The target was a DUF4262 domain-containing protein from Pseudomonas.

Target sequence: MSYAQEMIRDRVEKYGLAIQFAFPTEEDQGPRFAYTIGMTDIGHPELLVIGLPDELAGLVFNQVHDELRTGQRTGAELLIEKILSVPLQVHATDPVKSSAYTIQGDEYYRIRGLMPVYSQLIWPDPAGVYPHQDGFDEDMREIQPYLGIS

Starting binder sequence: MSKKLKRRVALFLDNDNGELEEYFVDDDDGDGEPITRDEAESLTYLDYDDDDSEISRYFREELGIAR

Here is the predicted structure of the unmutated complex.
Amino acid sequence: MSYAQEMIRDRVEKYGLAIQFAFPTEEDQGPRFAYTIGMTDIGHPELLVIGLPDELAGLVFNQVHDELRTGQRTGAELLIEKILSVPLQVHATDPVKSSAYTIQGDEYYRIRGLMPVYSQLIWPDPAGVYPHQDGFDEDMREIQPYLGIS
Amino acid sequence: MSKKLKRRVALFLDNDNGELEEYFVDDDDGDGEPITRDEAESLTYLDYDDDDSEISRYFREELGIAR
């Protein structure tokens, strides 16, 4: 078992959730992103966010997880309000696209004989336009690519 | 052709203290080799992290925790 897989296992066992952040390198340029590992165990899609600051992504993931665990959230919602100053939309990802991001999460579940699904939480540009919509700020497309089925 | 190899700096949130910890290199080969925080900072490349940029102002002034 790799170092990363041990860290994931330990967090899932202790907290029910591991939250992984990733940052680009010069060799692999692209956006920063974050995603969950552990939501599958409670019957919910894993969450993936692209471009958000780490502190905001972590807050959202922990709050959604806590609300699901306590029954304050049902998990069928397509809009997440009142956590950030903007609504987040919940969009199913194309697995071909998301697999480029979720390397450790996919390995974690493969070892366990489970098949995770990922939902992207998308956030709007300053004009209130989301990345899947016409009119989304062109400069922000590299910051928040859309991983859904078009 | 063959896809480009993935090579990111990755890390985990520690829910006990709220810190970002356990830095590693996350790539297509999947070994997840640990690195130090200084190594992680040296490898990280974010080309839109300018304080004067419109996106930086958006993160600072408009995008935050709900009230």

Every structure and effect on binding described here was computed rather than measured, so each is at best a reasonable guess.

## Mutant 1: positions 16, 31 and 48

The binder changes p.Asp16Glu, p.Asp31Asn and p.Tyr48Arg were predicted to leave it binding less tightly than the starting design, which remained the running best. Glu16 kept the aspartate's contacts with target Lys14 and Tyr15, and position 31 stayed marginal. Arg48 lost the tyrosine's packing against target Ile143, a possible cost, although none of these loop changes was tested alone.

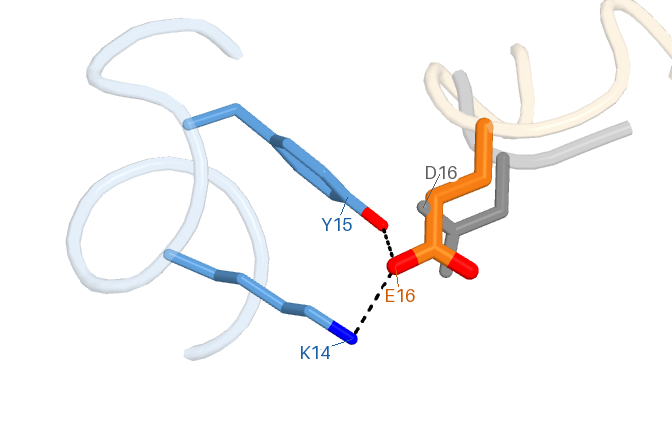
The p.Asp16Glu change beside target Lys14 and Tyr15, with the old side chain gray, the new one orange and target residues blue. Dashes in these pictures mark polar contacts in a single prediction; a bond that most other predictions lack is treated as absent in the text.

## Mutant 2: position 45

What p.Tyr45Ile produced was weaker predicted binding. The isoleucine kept this loop's backbone hydrogen bond to target Pro24 and its packing against target Thr25, Glu26 and Gln29. It also settled against Pro24, while binder Leu46 lost that contact, suggesting that the neighbors competed for one surface.

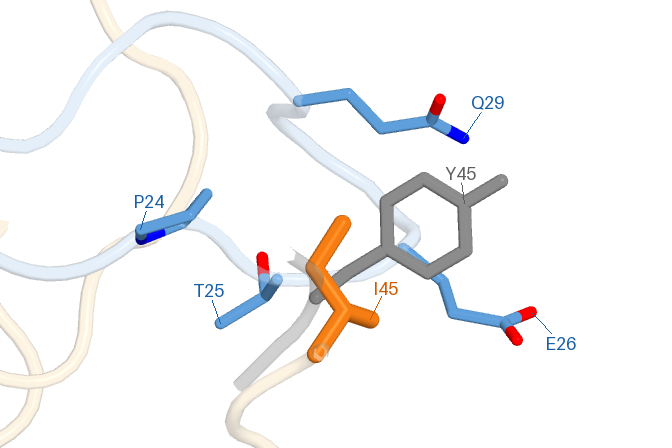
The p.Tyr45Ile change with target Pro24, Thr25, Glu26 and Gln29.

## Mutant 3: position 47

With p.Asp47Glu, the modelled complex seemed more loosely bound. Both acids only grazed target Gln29 from their loop. Elsewhere, binder Asn15 lost its hydrogen bond to target Asn62, but the local contacts did not explain the result.

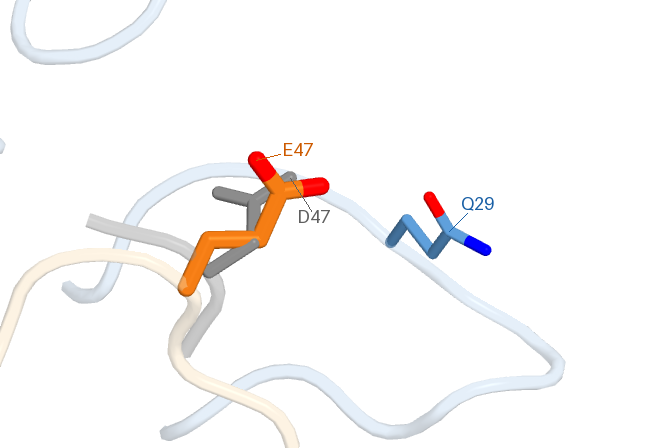
The p.Asp47Glu change near target Gln29.

## Mutant 4: position 20

Carrying p.Leu20Tyr, the design was predicted to be a weaker binder than the running best. Like the leucine on this second strand, the tyrosine lay against target Phe21 and Asp54. The larger ring gained no new partner, and the contacts offered no clear reason for the decline.

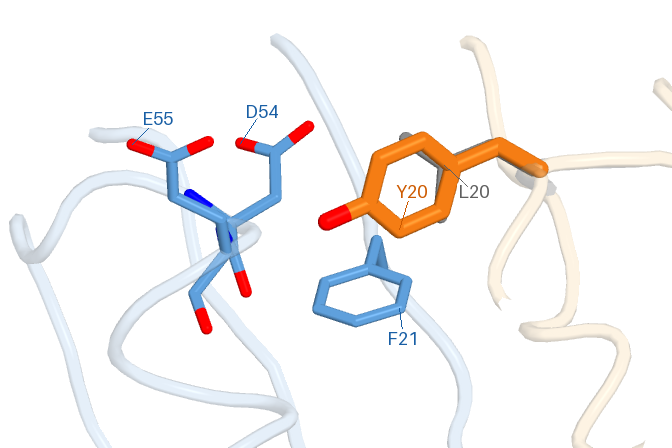
The p.Leu20Tyr change with target Phe21, Asp54 and Glu55.

## Mutant 5: position 62

With p.Glu62Met in place, the binder was expected to bind the target worse. This second-helix position still hydrogen-bonded to target Ser85, and methionine added packing against target Leu52, Leu56, Leu84, Val86 and Trp123. However, binder Leu63 lost target Leu52 and binder Ile55 lost target Ile143, so the new hydrophobic contacts may have displaced existing ones.

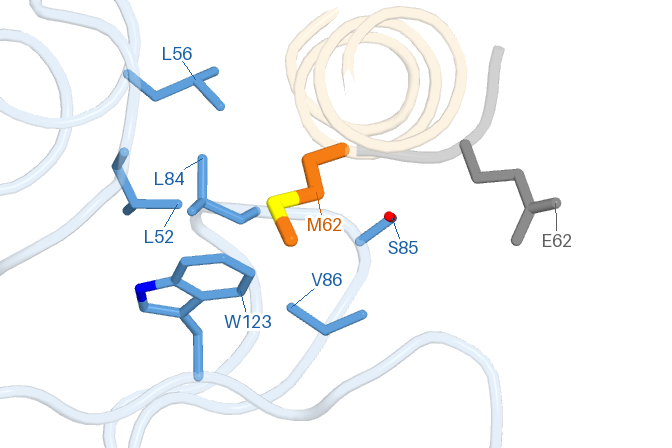
The p.Glu62Met change among target Leu52, Leu56, Leu84, Ser85, Val86 and Trp123, with the old binder laid onto the new pose.

## Mutant 6: position 24

Judging by the prediction, p.Phe24Leu probably left the binder holding the target less tightly. Phenylalanine had reached from the third strand to target Ala4, Gln20 and Gln104, whereas leucine made no lasting contact. The site apparently needed the ring's reach and flat face as well as its hydrophobicity.

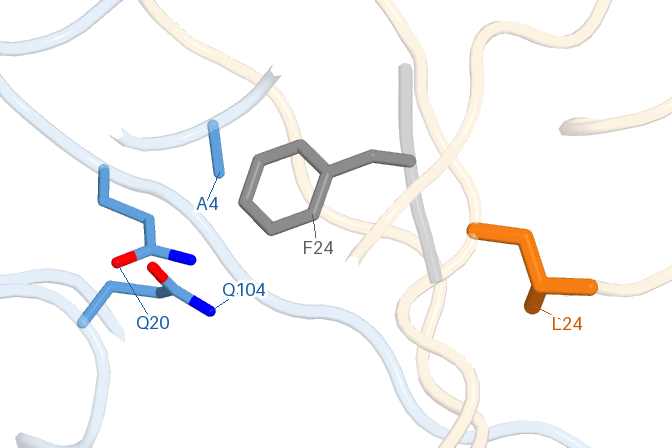
The p.Phe24Leu change with target Ala4, Gln20 and Gln104.

## Mutant 7: positions 9, 13 and 20

Together, p.Val9Ile, p.Leu13Phe and p.Leu20Ala produced weaker computed binding. On the first strand, Ile9 and Phe13 kept their backbone hydrogen bonds and added packing, the former against target Phe23 and Thr25, the latter against target Phe21 and Asn62. The short Ala20 lost target Phe21 and Asp54, which may have outweighed those additions.

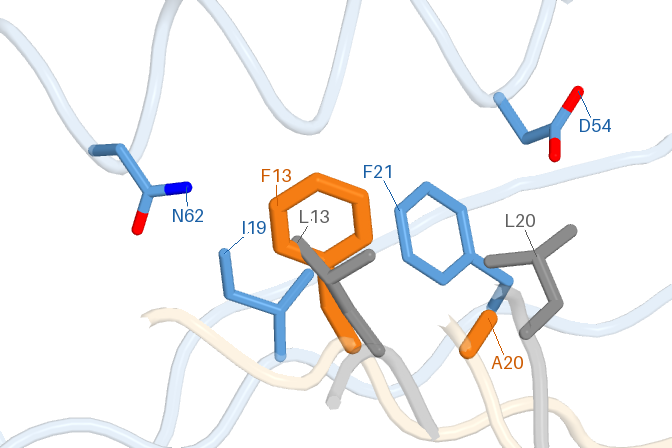
The p.Leu13Phe and p.Leu20Ala changes with target Ile19, Phe21, Asp54 and Asn62.

## Mutant 8: position 45

With p.Tyr45Met, the predicted complex seemed more loosely bound. Methionine merely brushed target Phe23, giving up the backbone bond to target Pro24 and the packing along the adjoining loop. Tyrosine and isoleucine had both held those contacts, so a flexible, unbranched side chain may have anchored this segment poorly.

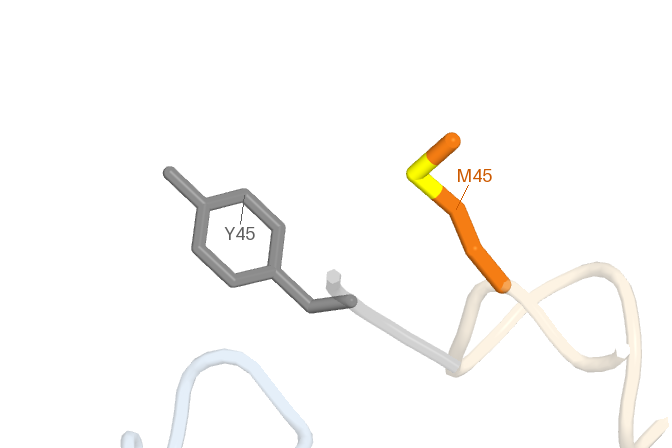
The p.Tyr45Met change, with the old binder laid onto the new pose and no target residue near enough to draw.

## Mutant 9: positions 10, 65 and 66

Carrying p.Ala10Met, p.Ile65Val and p.Ala66Leu, the design was modelled as a weaker binder than the running best. Met10, on the first strand, kept target Gln20 and added Ala22, but binder Phe24 lost Gln20, perhaps through crowding. In the binder's tail, Val65 still met target Leu59, while Leu66 kept its backbone bond to target Ile83 but stopped packing against it. No single change could be blamed.

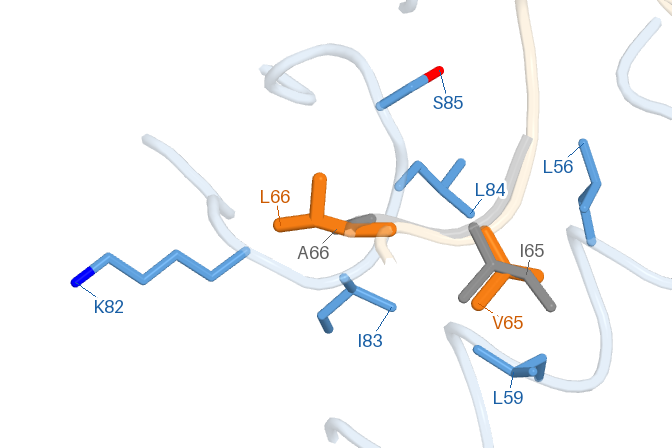
The p.Ala66Leu and p.Ile65Val changes with target Leu59, Lys82, Ile83 and Leu84.

## Mutant 10: position 65

With p.Ile65Asn in place, the modelled binder plausibly bound the target worse. Isoleucine had rested against target Leu59, whereas the polar asparagine only skimmed target Ser85. Binder Ala66 also lost its packing against target Ile83 and Leu84, suggesting that a hydrophobic residue at 65 helped seat the tail.

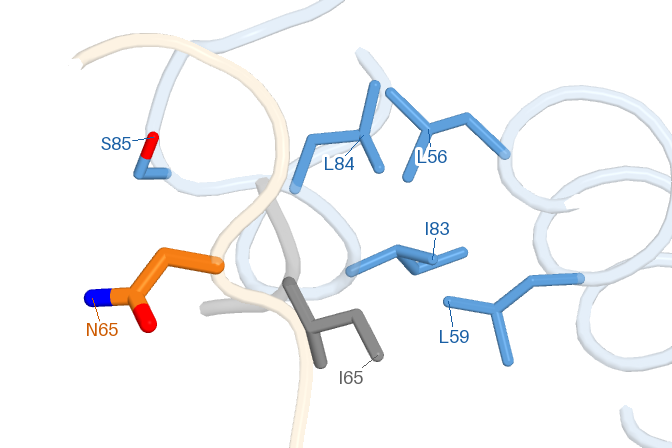
The p.Ile65Asn change with target Leu56, Leu59, Ile83, Leu84 and Ser85.

## Mutant 11: positions 13, 22 and 64

The changes p.Leu13Tyr, p.Glu22Arg and p.Gly64Met were predicted to leave the binder attached far less tightly. Tyr13 and Met64 kept their backbone bonds, but Tyr13 lost the packing against target Ile19. Arg22 gave up the glutamate's contacts with target Tyr3 and brought a positive charge from its loop close to target Arg11. Repulsion was a likely contributor, though it was not isolated.

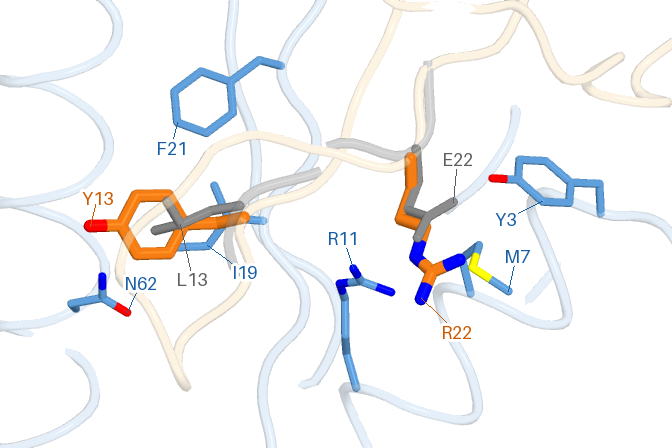
The p.Leu13Tyr and p.Glu22Arg changes with target Tyr3, Met7, Arg11 and Ile19.

## Mutant 12: positions 8, 28 and 66

What p.Arg8Val, p.Asp28Leu and p.Ala66Asn produced was far weaker predicted binding. Binder Arg8, on the first strand, had formed a salt bridge with target Asp28 and contacted target Phe33 and Ala100; valine engaged target Phe23 instead. The binder's new Leu28 reached target Phe33 from a loop, but Asn66 let go of target Lys82, Ile83 and Leu84. Losing two separate anchors could explain the large drop.

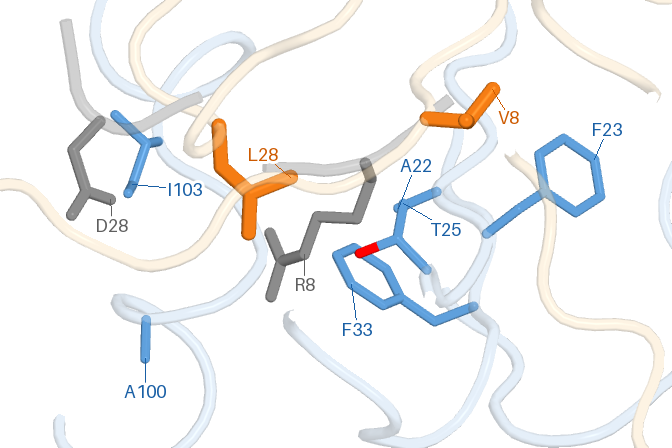
The p.Arg8Val and p.Asp28Leu changes with target Phe23, Phe33, Ala100 and Ile103, with the old binder laid onto the new pose.

## Mutant 13: position 26

With p.Asp26Asn, the computed complex seemed far more loosely bound. The third-strand aspartate had hydrogen-bonded to target Gln20 and Gln104, and asparagine held neither. Although similar in size, asparagine lacks the charge and replaces one accepting oxygen with a donor group, which probably suited the two glutamines poorly.

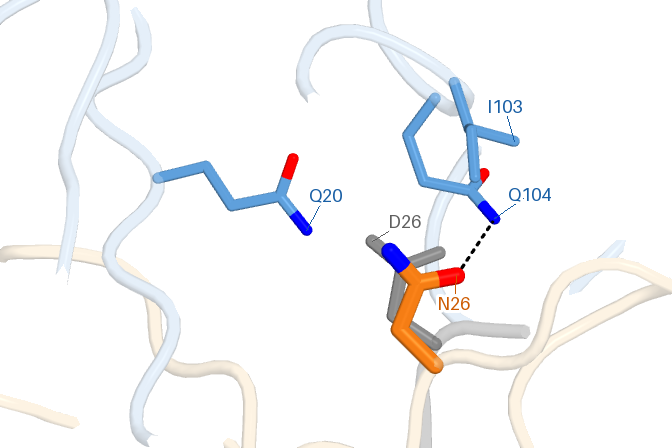
The p.Asp26Asn change with target Gln20, Ile103 and Gln104.

## Mutant 14: positions 64, 65 and 66

Carrying p.Gly64Lys, p.Ile65His and p.Ala66Met, the design was expected to be a weaker binder than the running best. Lys64 lost the backbone bonds to target Ser85, and His65 lost target Leu59. Met66 left target Lys82, Ile83 and Leu84 for Glu55 and Leu59, apparently a poor exchange for the tail's backbone pairing.

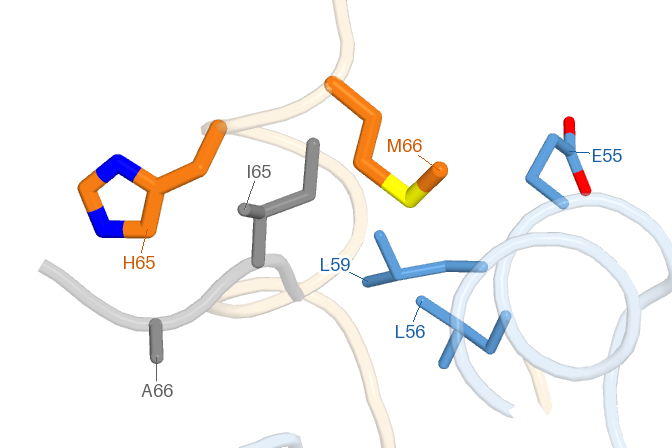
The p.Ala66Met and p.Ile65His changes with target Glu55, Leu56 and Leu59, with the old binder laid onto the new pose.

## Mutant 15: position 22

With p.Glu22Asp in place, the binder was predicted to bind the target better, and this mutant became the running best. Aspartate kept the hydrogen bond to target Tyr3 and the packing against target Met7, and added a salt bridge with target Arg11. The shorter acid seemingly placed its charge well enough to outweigh lost packing against Tyr3. This also fitted the suspected repulsion when arginine stood here.

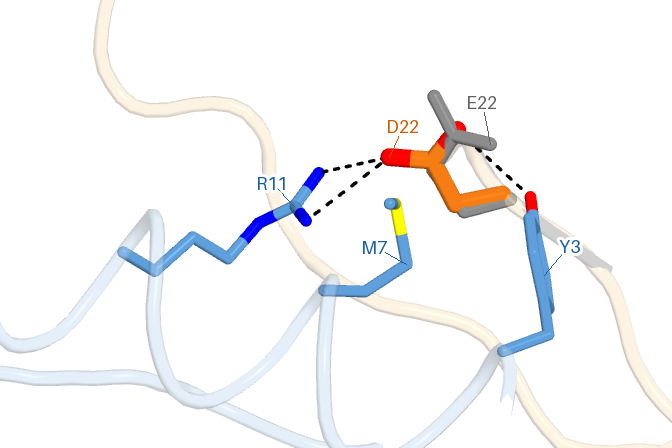
The p.Glu22Asp change with target Tyr3, Met7 and Arg11.

## Mutant 16: positions 4, 21 and 46

Added on top of Asp22, p.Lys4Gln, p.Glu21Asp and p.Leu46Gln left predicted binding about as tight, and were not carried forward. Position 4 stayed clear of the target, and position 21 scarcely reached target Arg11. Gln46 lost the leucine's packing against target Phe23 and Pro24. New contacts in the same loop may have compensated, including a salt bridge from binder Asp47 to target Arg32.

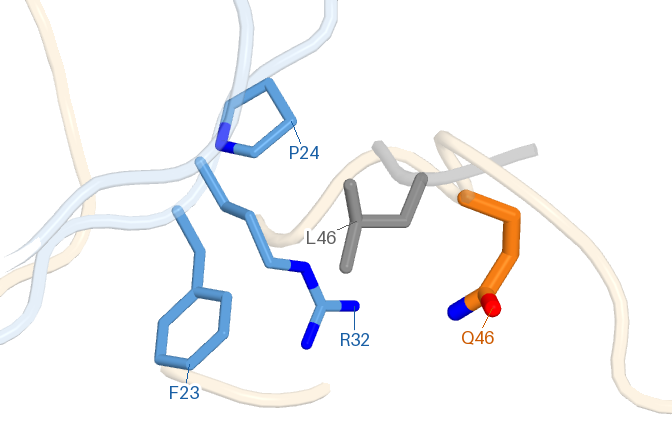
The p.Leu46Gln change with target Phe23, Pro24 and Arg32.

## Mutant 17: position 13

What p.Leu13Ser produced was far weaker modelled binding. Serine preserved the backbone bonds to target Arg11 and Ile19, but packed against target Phe21 instead of Ile19, and binder Asn15 lost its bond to target Asn62. A small polar side chain probably could not replace leucine's cover of this hydrophobic patch.

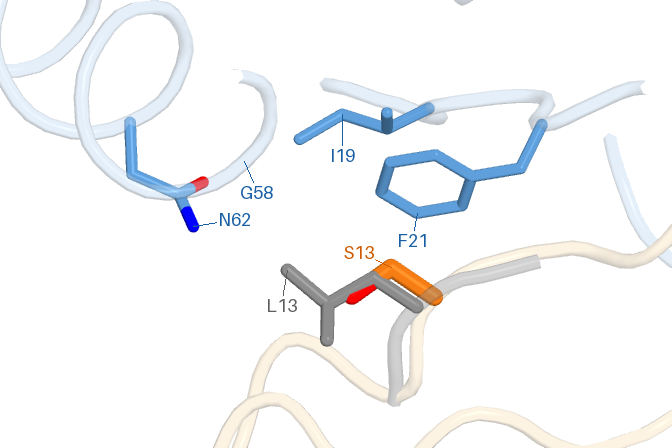
The p.Leu13Ser change with target Ile19, Phe21, Gly58 and Asn62.

## Mutant 18: positions 12, 22 and 30

With p.Phe12His, p.Asp22Ile and p.Gly30Tyr, the predicted complex seemed much more loosely bound. His12, on the first strand, retained target Met7 and Arg11 but lost Ile8 and Gln20. Ile22 gave up all the aspartate's contacts, including the salt bridge, while Tyr30 stayed peripheral in its loop. Losses at both 12 and 22 plausibly contributed.

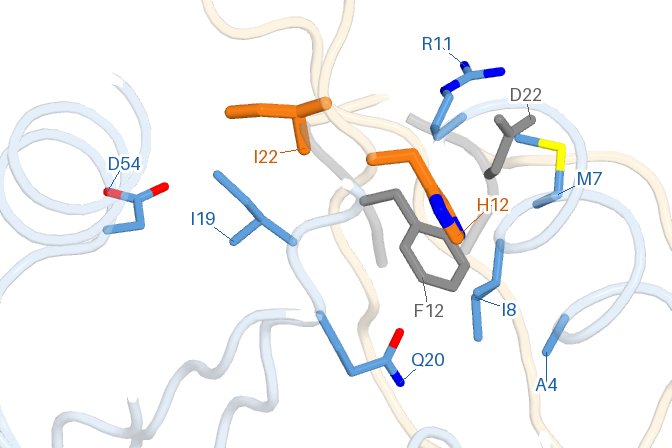
The p.Phe12His and p.Asp22Ile changes with target Met7, Ile8, Arg11, Gln20 and Asp54.

## Mutant 19: positions 23, 45 and 46

Carrying p.Tyr23Phe, p.Tyr45Ile and p.Leu46Asp, the design was predicted to be a stronger binder than the running best, and replaced it. Loop position 23 still only grazed target Tyr3. Ile45 kept the tyrosine's contacts and added packing against target Pro24, while Asp46 released target Phe23 and Pro24. Binder Asp47 gained a salt bridge with target Arg32, and binder Gly30 a backbone bond to target Gln104. Since p.Tyr45Ile alone had fared worse in the starting design, its surroundings probably mattered, but no single change could take the credit.

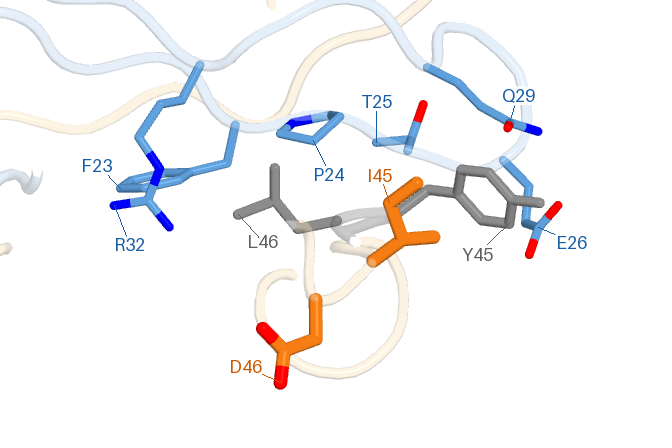
The p.Tyr45Ile and p.Leu46Asp changes with target Phe23, Pro24, Thr25, Glu26, Gln29 and Arg32.

## The overall best

The best design combined p.Glu22Asp, p.Tyr23Phe, p.Tyr45Ile and p.Leu46Asp. It was predicted to bind better than the start, with a confidently modelled interface.

Final binder sequence: MSKKLKRRVALFLDNDNGELEDFFVDDDDGDGEPITRDEAESLTIDDYDDDDSEISRYFREELGIAR

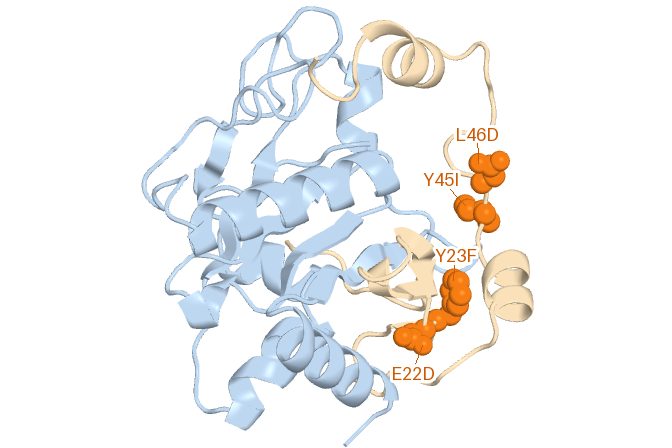
The whole final complex, with the target pale blue, the binder pale orange and side chains that differ from the start as orange spheres.

## What this target wants

The predictions favored a binder strand paired with the backbone of target Ile19, Phe21 and Phe23, carrying arginine at 8, phenylalanine at 12 and leucine at 13. Nearby, they favored leucine at binder position 20, an aromatic ring at 24, aspartate at 22 facing target Arg11, and aspartate at 26 facing target Gln20 and Gln104.

In the binder's tail, the preferred arrangement was a hydrophobic residue at 65 between small Gly64 and Ala66, whose backbones paired with target Ser85 and Ile83. Binder Ile45 was favored only in combination, in a design where position 46 left the interface and Asp47 reached target Arg32.

The predictions argued against removing the acids at binder positions 22 and 26, placing polar residues at 13 or 65, and putting methionine at 45 or 62. Extra packing alone was a poor guide, since several mutants gained contacts and were still predicted to bind worse.